# Interface edits in a nanobody against a cotton leucine-rich repeat protein

The starting design is a nanobody (VHH) that lies across the strands and adjoining loops of a disease resistance R13L4/SHOC-2-like LRR domain-containing protein from Gossypium (cotton). All structures and binding effects described here are computed, and none has been tested experimentally.

Target sequence: MNLRGTIPSQLGKLSFLLSLDLSSNNFYGHLPTELGQLHRLRIIQLSYNGLNGEIPTWLGNLHRVQRLEMKNNNFTGTIHQTLVNMSNLEILNLEFNQLSVQAPSSIVNISSLKAIDPIK

Starting nanobody: QVQLAETGGGLVQPGGARTLSCAASESILRFHIMGWYRQAPGKPRELVAEIWSSGRLSYGDSLKGRFTISRDNAANTVNLQMNNLAPEDTALYYCNAVLLEDDDMYTYWGQGTQVTVSS

Predicted starting complex, target first:
Amino acid sequence: MNLRGTIPSQLGKLSFLLSLDLSSNNFYGHLPTELGQLHRLRIIQLSYNGLNGEIPTWLGNLHRVQRLEMKNNNFTGTIHQTLVNMSNLEILNLEFNQLSVQAPSSIVNISSLKAIDPIK
Amino acid sequence: QVQLAETGGGLVQPGGARTLSCAASESILRFHIMGWYRQAPGKPRELVAEIWSSGRLSYGDSLKGRFTISRDNAANTVNLQMNNLAPEDTALYYCNAVLLEDDDMYTYWGQGTQVTVSS
């Protein structure tokens, strides 16, 4: 599906979701903070969009997430220390964004971590 | 309890082709995601290809469209066809499966099969 626009804040009301896959669309703008309400999420796949802004700190509140993929977007800024709160992460992919700093050192214990090089 | 078994690795000449197979102890249709990762010495494990239960395919960007993932429901395997292999494809290739059941996510890995492309 080739959706355009911003990600609807109403998705934050789907509290039952275990897997959110909005990848390979034309979404723009910031991730809505309402997604931080999805405490059951295990998988977040947002790769291949035009999302921008900084990596949201509220992602650190999603303690059950095991797979976070946001490659090929326009995210900027730093990877905040709050991402270390995602202690169940097994796969983290932030490649091909415009991030400006290295990941916090505690993220390096994620067994499937792919390149946290923000300059790529 | 879920067991994944990779086959098809080995030594191959540059430009050659290989098919890797992953057999599962459970029906492959039960998994939310199945796929292949690889790891070369001194490098992080990276996605090669995956199939989601929705039918969506995802491939690693470094593969230049040379690899194809498919399911064989009759054989209960997930297969990776690799073409035009080069020395940079030398790695241990792992089958991966993700099961979503009862609000839980379970991740399973095989033992890996070595693919070595001569330099």
């Amino acid at each position: 599906m080739n959706l355009r626009g911003t990600i609807p804040s109403q998705l934050g009301k789907l509290s039952f979701l275990l897997s959110l896959d909005l990848s390979s669309n034309n979404f723009y703008g910031h991730l809505p903070t309402e997604l931080g309400q999805l405490h059951r999420l295990r998988i977040i796949q947002l790769s291949y969009n035009g999302l921008n802004g900084e990596i949201p700190t509220w992602l650190g509140n999603l303690h059950r997430v095991q797979r976070l993929e946001m490659k090929n977007n326009n995210f900027t800024g730093t990877i905040h220390q709050t991402l270390v709160n995602m202690s169940n992460l097994e796969i983290l992919n932030l490649e091909f964004n415009q991030l400006s700093v290295q990941a916090p050192s505690s993220i390096v214990n994620i067994s499937s971590l792919k390149a946290i090089d923000p300059i790529k | 309890q879920v067991q994944l078994a990779e086959t098809g690795g080995g030594l191959v000449q540059p430009g050659g082709a290989r098919t890797l197979s992953c057999a599962a102890s459970e029906s492959i249709l039960r998994f939310h995601i199945m796929g292949w990762y690889r790891q070369a010495p001194g490098k992080p494990r990276e996605l090669v290809a995956e199939i989601w239960s929705s039918g969506r395919l995802s491939y690693g960007d470094s593969l230049k469209g040379r690899f194809t993932i498919s399911r064989d429901n009759a054989a209960n395997t997930v297969n990776l066809q690799m073409n035009n292999l080069a020395p940079e494809d030398t790695a241990l290739y792992y089958c991966n499966a993700v099961l979503l059941e009862d609000d839980d996510m379970y991740t399973y890995w095989g033992q890996g099969t070595q693919v070595t492309v001569s330099s």

Numbering is sequential along each chain, not by an antibody scheme. In CDR3, D103 and D104 meet an arginine cluster on the target (R40, R42 and R64), while L100 and M105 cover target I43. In CDR2, W52 rests on the strands, and E50 and R56 pair with target R67 and D21, respectively. CDR1 residue H32 hydrogen bonds to target S19, and framework residues Y37 and D61 reach target I91 and K71.

## D103V/D104W

D103 forms a salt bridge with target R40 and backbone hydrogen bonds with target R42 and R64, and D104 pairs with that same R42. With both replaced, the design is predicted to bind far worse than the start. It has no reliable placement, probably because hydrophobic side chains leave the arginines without countercharges.

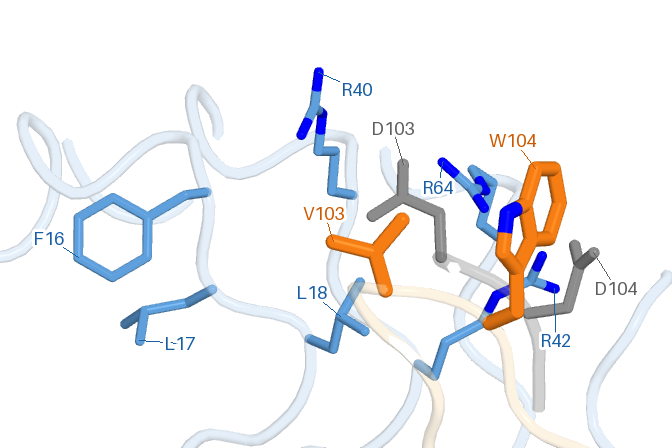
D103V/D104W is overlaid on the earlier pose near target R40, R42 and R64, with old side chains gray, new ones orange and target residues blue. Throughout, dashed lines are the polar contacts of just the one model drawn; some don't hold up in repeat predictions, and the text doesn't count them.

## W52N/V98I/D104N

W52 lies against target D21, I43 and Q45, V98 grazes target I43 and R67, and D104 pairs with target R42. Predicted binding is far worse than for the start. N52 only brushes target D21, I98 adds nothing, and N104 reduces the salt bridge to a hydrogen bond. The lost ring and charge likely outweigh a new contact between binder P44 and target P118.

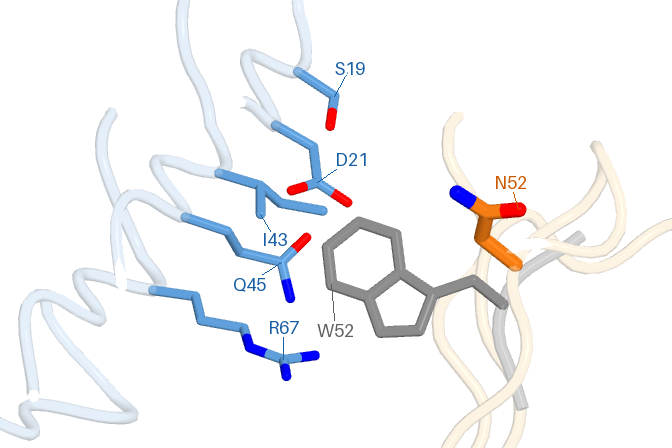
W52N is shown beside target D21, I43 and Q45.

## W52Y

This edit puts a smaller aromatic ring in place of the tryptophan covering target D21, I43 and Q45. The design is predicted to bind far worse. No dependable pose emerges, suggesting that the starting interface relies on the breadth of the indole.

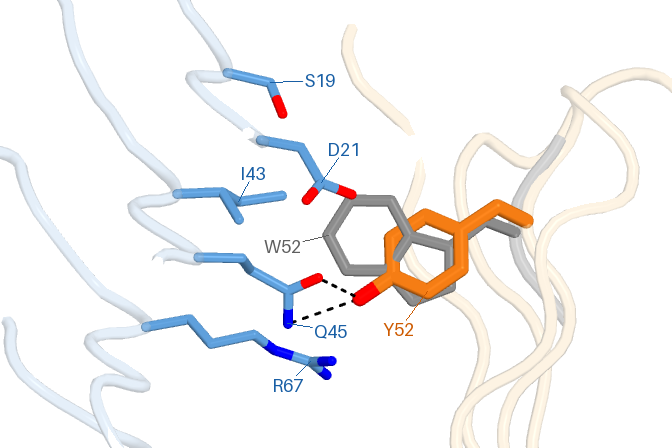
W52Y is shown with target S19, D21, I43, Q45 and R67.

## E50D/V98I/M105V

E50 forms a salt bridge with target R67, V98 lightly contacts target I43 and R67, and M105 rests against target R42, I43 and Q66. Together the edits give far worse predicted binding, and the docking is uncertain. The shorter side chains at 50 and 105 may fail to reach their partners, but their effects cannot be separated.

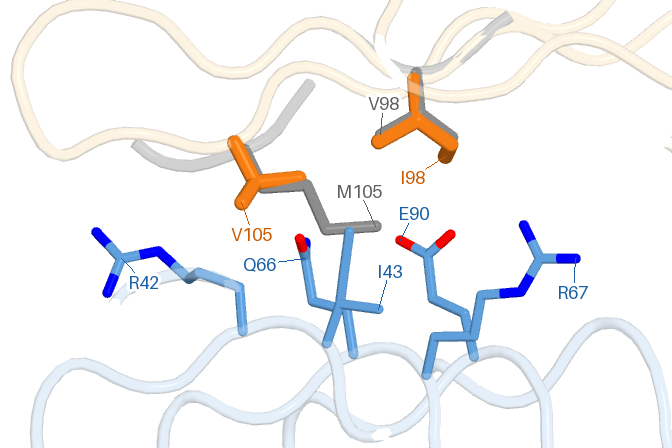
M105V and V98I are shown among target R42, I43, Q66 and R67.

## D104Y/T107L

D104 pairs with target R42, and T107 hydrogen bonds to target E90. This design is predicted to bind far worse than the start. Its position on the target is unresolved. Since leucine at 107 has not been examined separately at this point, the lost charge at 104 is only one possible cause.

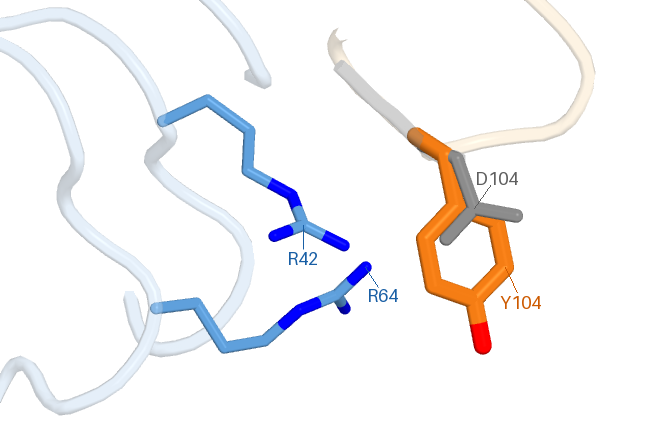
D104Y is overlaid on the earlier pose beside target R42 and R64.

## W52Y/D103Y

W52 covers target D21, I43 and Q45, while D103 ties CDR3 to the target's arginine cluster. Binding is predicted to be far worse, with no settled pose. W52Y alone already has this effect, so the design says little about tyrosine at 103.

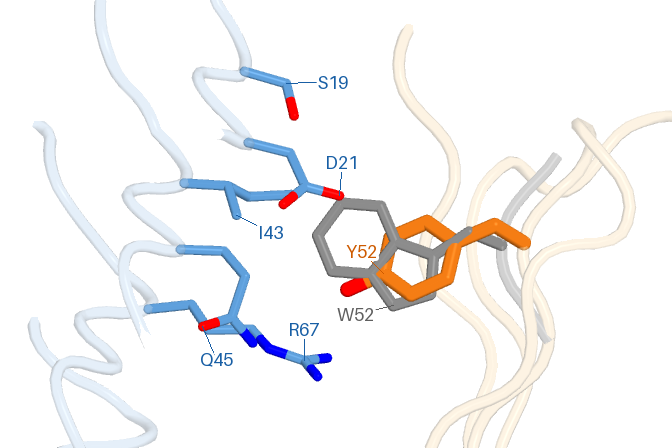
W52Y is overlaid on the earlier pose near target D21, I43 and Q45.

## Y59F/L100F

Y59 makes glancing contact with target Y48 and K71, and L100 sits on target I43. The design is predicted to bind better and becomes the best design so far, carrying both edits forward.

F100 spreads over target L18, R42 and I43, and F59 makes a backbone hydrogen bond with target K71. Binder D61 and D103 also gain packing against target K71 and L18, respectively. Closer seating in both regions may explain the gain, though neither edit is isolated.

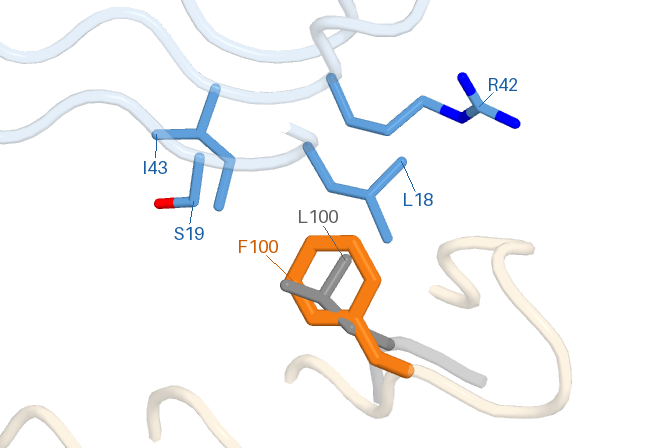
L100F is shown with target L18, S19, R42 and I43.

## T107L

T107 hydrogen bonds to target E90, and leucine has no hydroxyl. Compared with the best design so far, this one is predicted to bind far worse. It cannot be placed with confidence, which suggests that nothing in this background makes up for the lost bond.

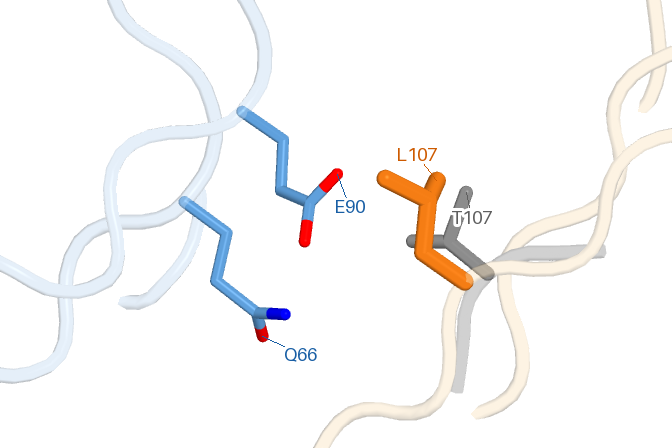
T107L is shown beside target Q66 and E90.

## W52Y with F59 and F100 present

W52 still covers target D21, I43 and Q45 in the best design so far. Tyrosine here gives far worse predicted binding. Y52 contacts only target Q45, to which it hydrogen bonds. Binder H32 loses its bond to target S19, and binder D103 its contact with target L18. The new hydrogen bond apparently does not repay the lost coverage of the strands.

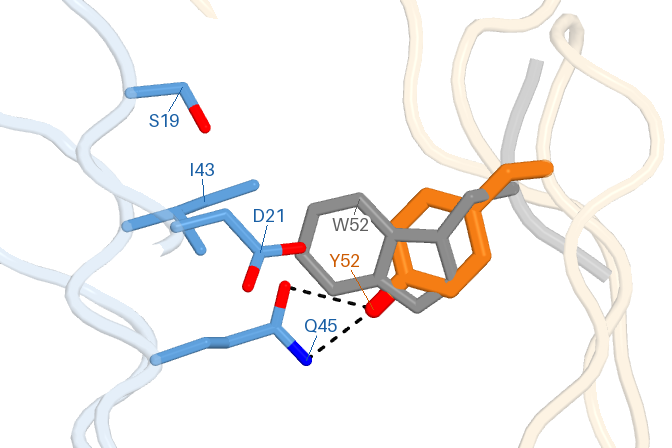
W52Y is shown against target S19, D21, I43 and Q45.

## R56Y/F100I/D104L

R56 pairs with target D21 and hydrogen bonds to target S23. F100 covers target L18, R42 and I43, and D104 pairs with target R42. The design is predicted to bind far worse and finds no convincing pose. Removing salt bridges from both CDR2 and CDR3 is a plausible cause.

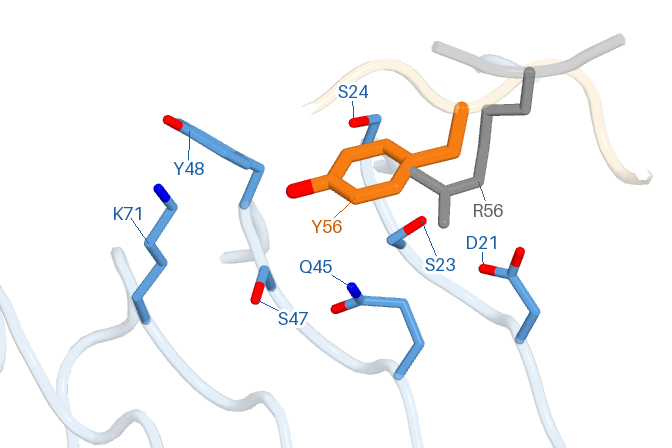
R56Y is shown near target D21, S23, Q45 and Y48.

## W52Y/V98Y/T107L

W52 lies over target D21, I43 and Q45, V98 just reaches target R67, and T107 bonds to target E90. This combination is predicted to bind better, and all three edits pass into the best design so far.

Y52 hydrogen bonds to target Q45, Y98 rests on target I43, and L107 lies against target E90. Binder R45 gains a backbone-to-backbone bond with target K114, D103 a backbone bond with target R40, and D104 a salt bridge with target R64. An unfavorable approach of binder E50 to target E69 disappears, although the bonds from H32 to target S19 and from F59 to target K71 are also lost.

W52Y and T107L each fare poorly alone in the same background, so their effects depend on context. Y98 may take over the coverage of target I43 that tryptophan supplied, but V98Y is not tested alone.

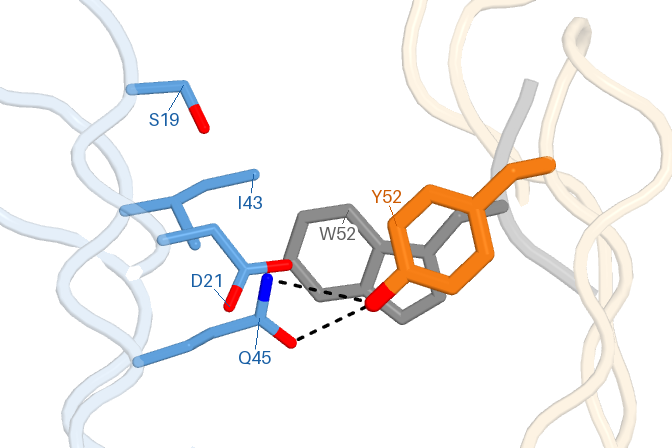
W52Y is shown with target S19, D21, I43 and Q45.

## I33V/Y52S/F100L

I33 skims target I43 and R67, Y52 bonds to target Q45, and F100 now rests on target L18. Shrinking all three makes predicted binding far worse and leaves the pose undetermined. Serine is probably too short to replace the tyrosine's bond, and the other edits may remove further packing.

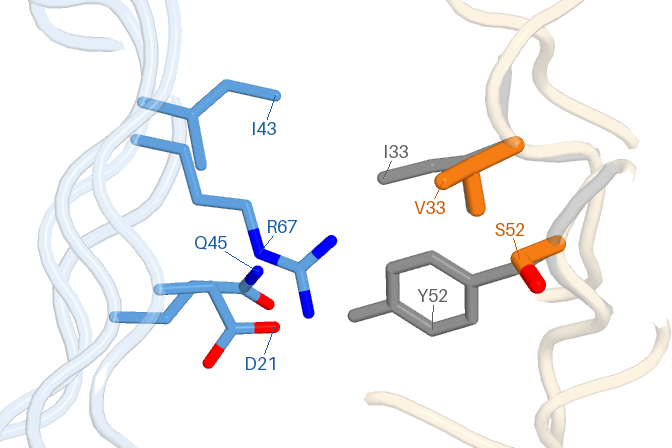
I33V and Y52S are overlaid on the earlier pose near target D21, I43, Q45 and R67.

## F100E

F100 contacts target L18, close to the arginine cluster. With glutamate, the design is predicted to bind about equally well, and the edit is not carried forward. E100 still lies against target L18, while binder R45 loses its backbone bond to target K114. Glutamate's methylene groups may supply enough packing, so a ring appears dispensable here.

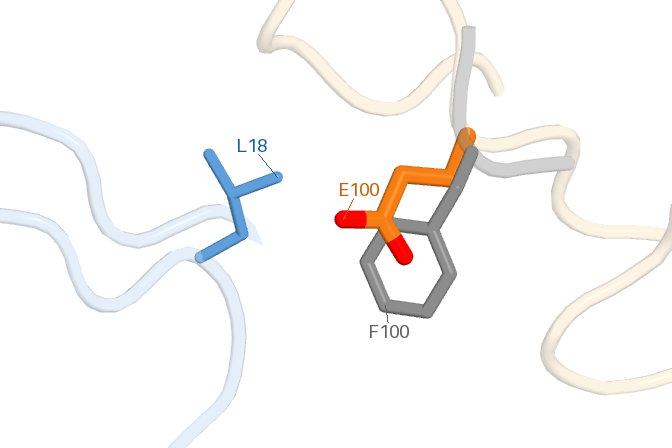
F100E is shown beside target L18.

## D103T

D103 holds target R40 through a salt bridge and a backbone hydrogen bond. This single edit yields a design predicted to bind far worse, without a trustworthy pose. Threonine is small and polar but neutral, which points to the carboxylate as the important feature.

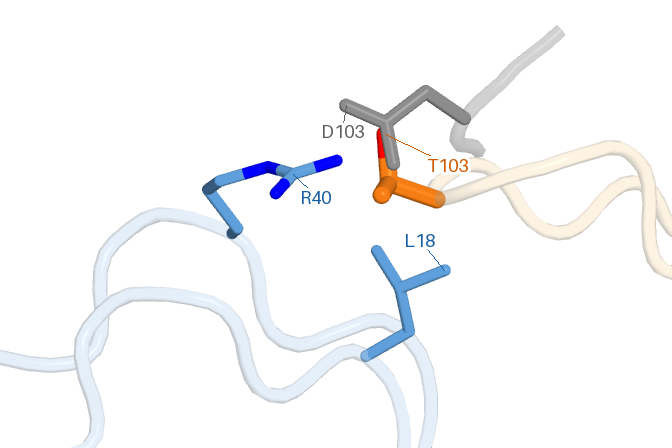
D103T is overlaid on the earlier pose beside target L18 and R40.

## Y52K/R56G/D104Y

Y52 bonds to target Q45, R56 engages target D21 and S23, and D104 bridges target R42 and R64. Far worse binding is predicted, and the nanobody has no clear docking position. The lost salt bridges are a likely cause, and lysine at 52 may also be repelled by target R67.

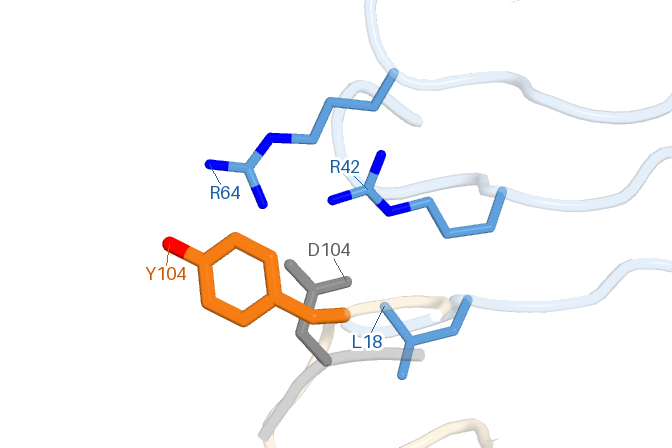
D104Y is overlaid on the earlier pose near target L18, R42 and R64.

## I28V

I28, in CDR1, has no persistent contact with the target. The valine design is predicted to bind better and becomes the best design so far. V28 also stays off the target, but binder H32 regains its bond to target S19, and binder E46 no longer sits near the like-charged target D117. A shift in CDR1 is possible, but contacts at position 28 do not explain the gain.

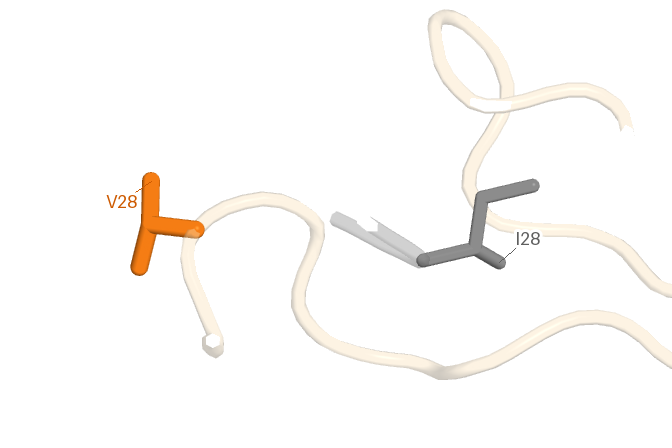
I28V is shown with the old binder laid onto the new pose and no target residue near enough to draw.

## Y52W/F100L/L107T

These edits restore starting residues where Y52 bonds to target Q45, F100 contacts target L18, and L107 lies against target Q66 and E90. The design is predicted to bind far worse than the best design so far.

W52 and T107 recover their original contacts, L100 touches target L18 and R42, and binder D61 bonds to target Y48. However, binder M105 loses a backbone bond to target R42, and W109 loses its bond to target E90. The original residues may fit less well once Y98 is present, with W52 and Y98 perhaps competing for target I43.

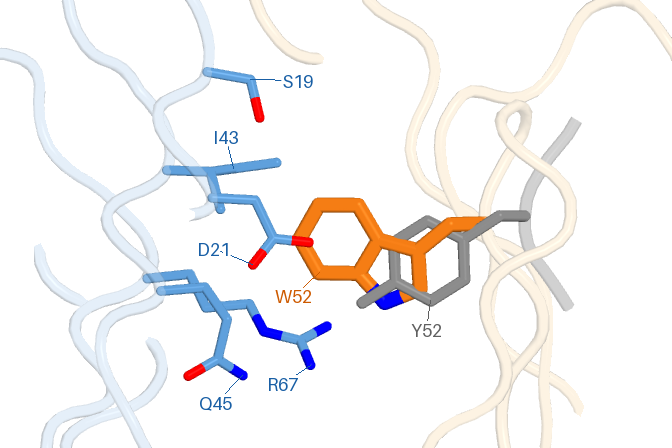
Y52W is shown among target D21, I43, Q45 and R67.

## I33Y/F100R/L107M

I33 lightly contacts target I43, Q45 and R67, F100 touches target L18, and L107 meets target Q66 and E90. Predicted binding is far worse, and the complex is poorly defined. Tyrosine may crowd the center of the interface, and arginine brings positive charge toward the target's arginines, but neither effect is isolated.

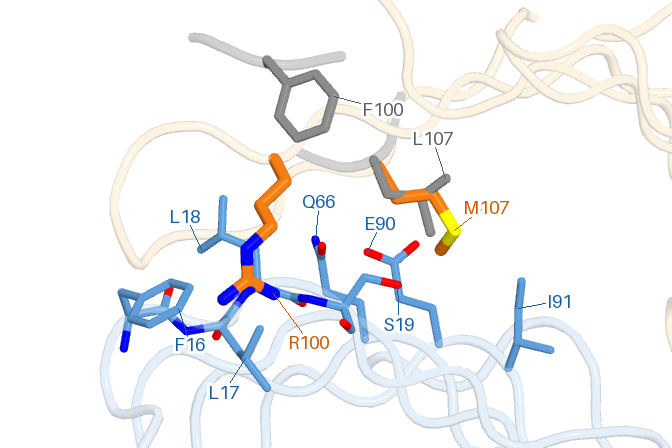
L107M and F100R are overlaid on the earlier pose near target L18, Q66 and E90.

## The resulting design and what the target favors

The best design overall carries I28V/W52Y/Y59F/V98Y/L100F/T107L. It is predicted to bind far better than the start, with a confidently modeled interface.

Final sequence: QVQLAETGGGLVQPGGARTLSCAASESVLRFHIMGWYRQAPGKPRELVAEIYSSGRLSFGDSLKGRFTISRDNAANTVNLQMNNLAPEDTALYYCNAYLFEDDDMYLYWGQGTQVTVSS

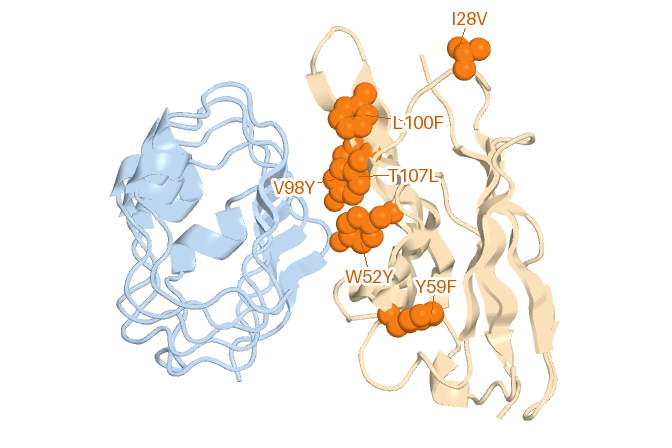
The final complex is shown with the target pale blue, the binder pale orange and the side chains that differ from the start as orange spheres.

The predictions favor a binder that matches the target's charges around a hydrophobic patch at target L18 and I43. Aspartates at binder 103 and 104 meet target R40, R42 and R64, with the clearest evidence at 103, since 104 changes only alongside other edits. Binder E50, R56 and D61 retain salt bridges to target R67, D21 and K71, respectively.

Over the patch, the favored arrangement has binder Y98 and M105 covering target I43, with Y52 bonding to target Q45 and L107 lying against target Q66 and E90. Y52, Y98 and L107 are best treated as a set. Position 100 contacts target L18 and accepts either phenylalanine or glutamate. Framework residues Y37, P44, R45 and W109 extend the interface over target I91 and K114 to I116, and valine is preferred at binder 28, away from the contact surface.

The predictions argue against neutralizing the CDR3 aspartates and against introducing W52Y or T107L alone. Designs that remove R56, shorten E50 and M105, or place a nonaromatic residue at 52 or arginine at 100 are also disfavored, although that evidence comes only from combined edits.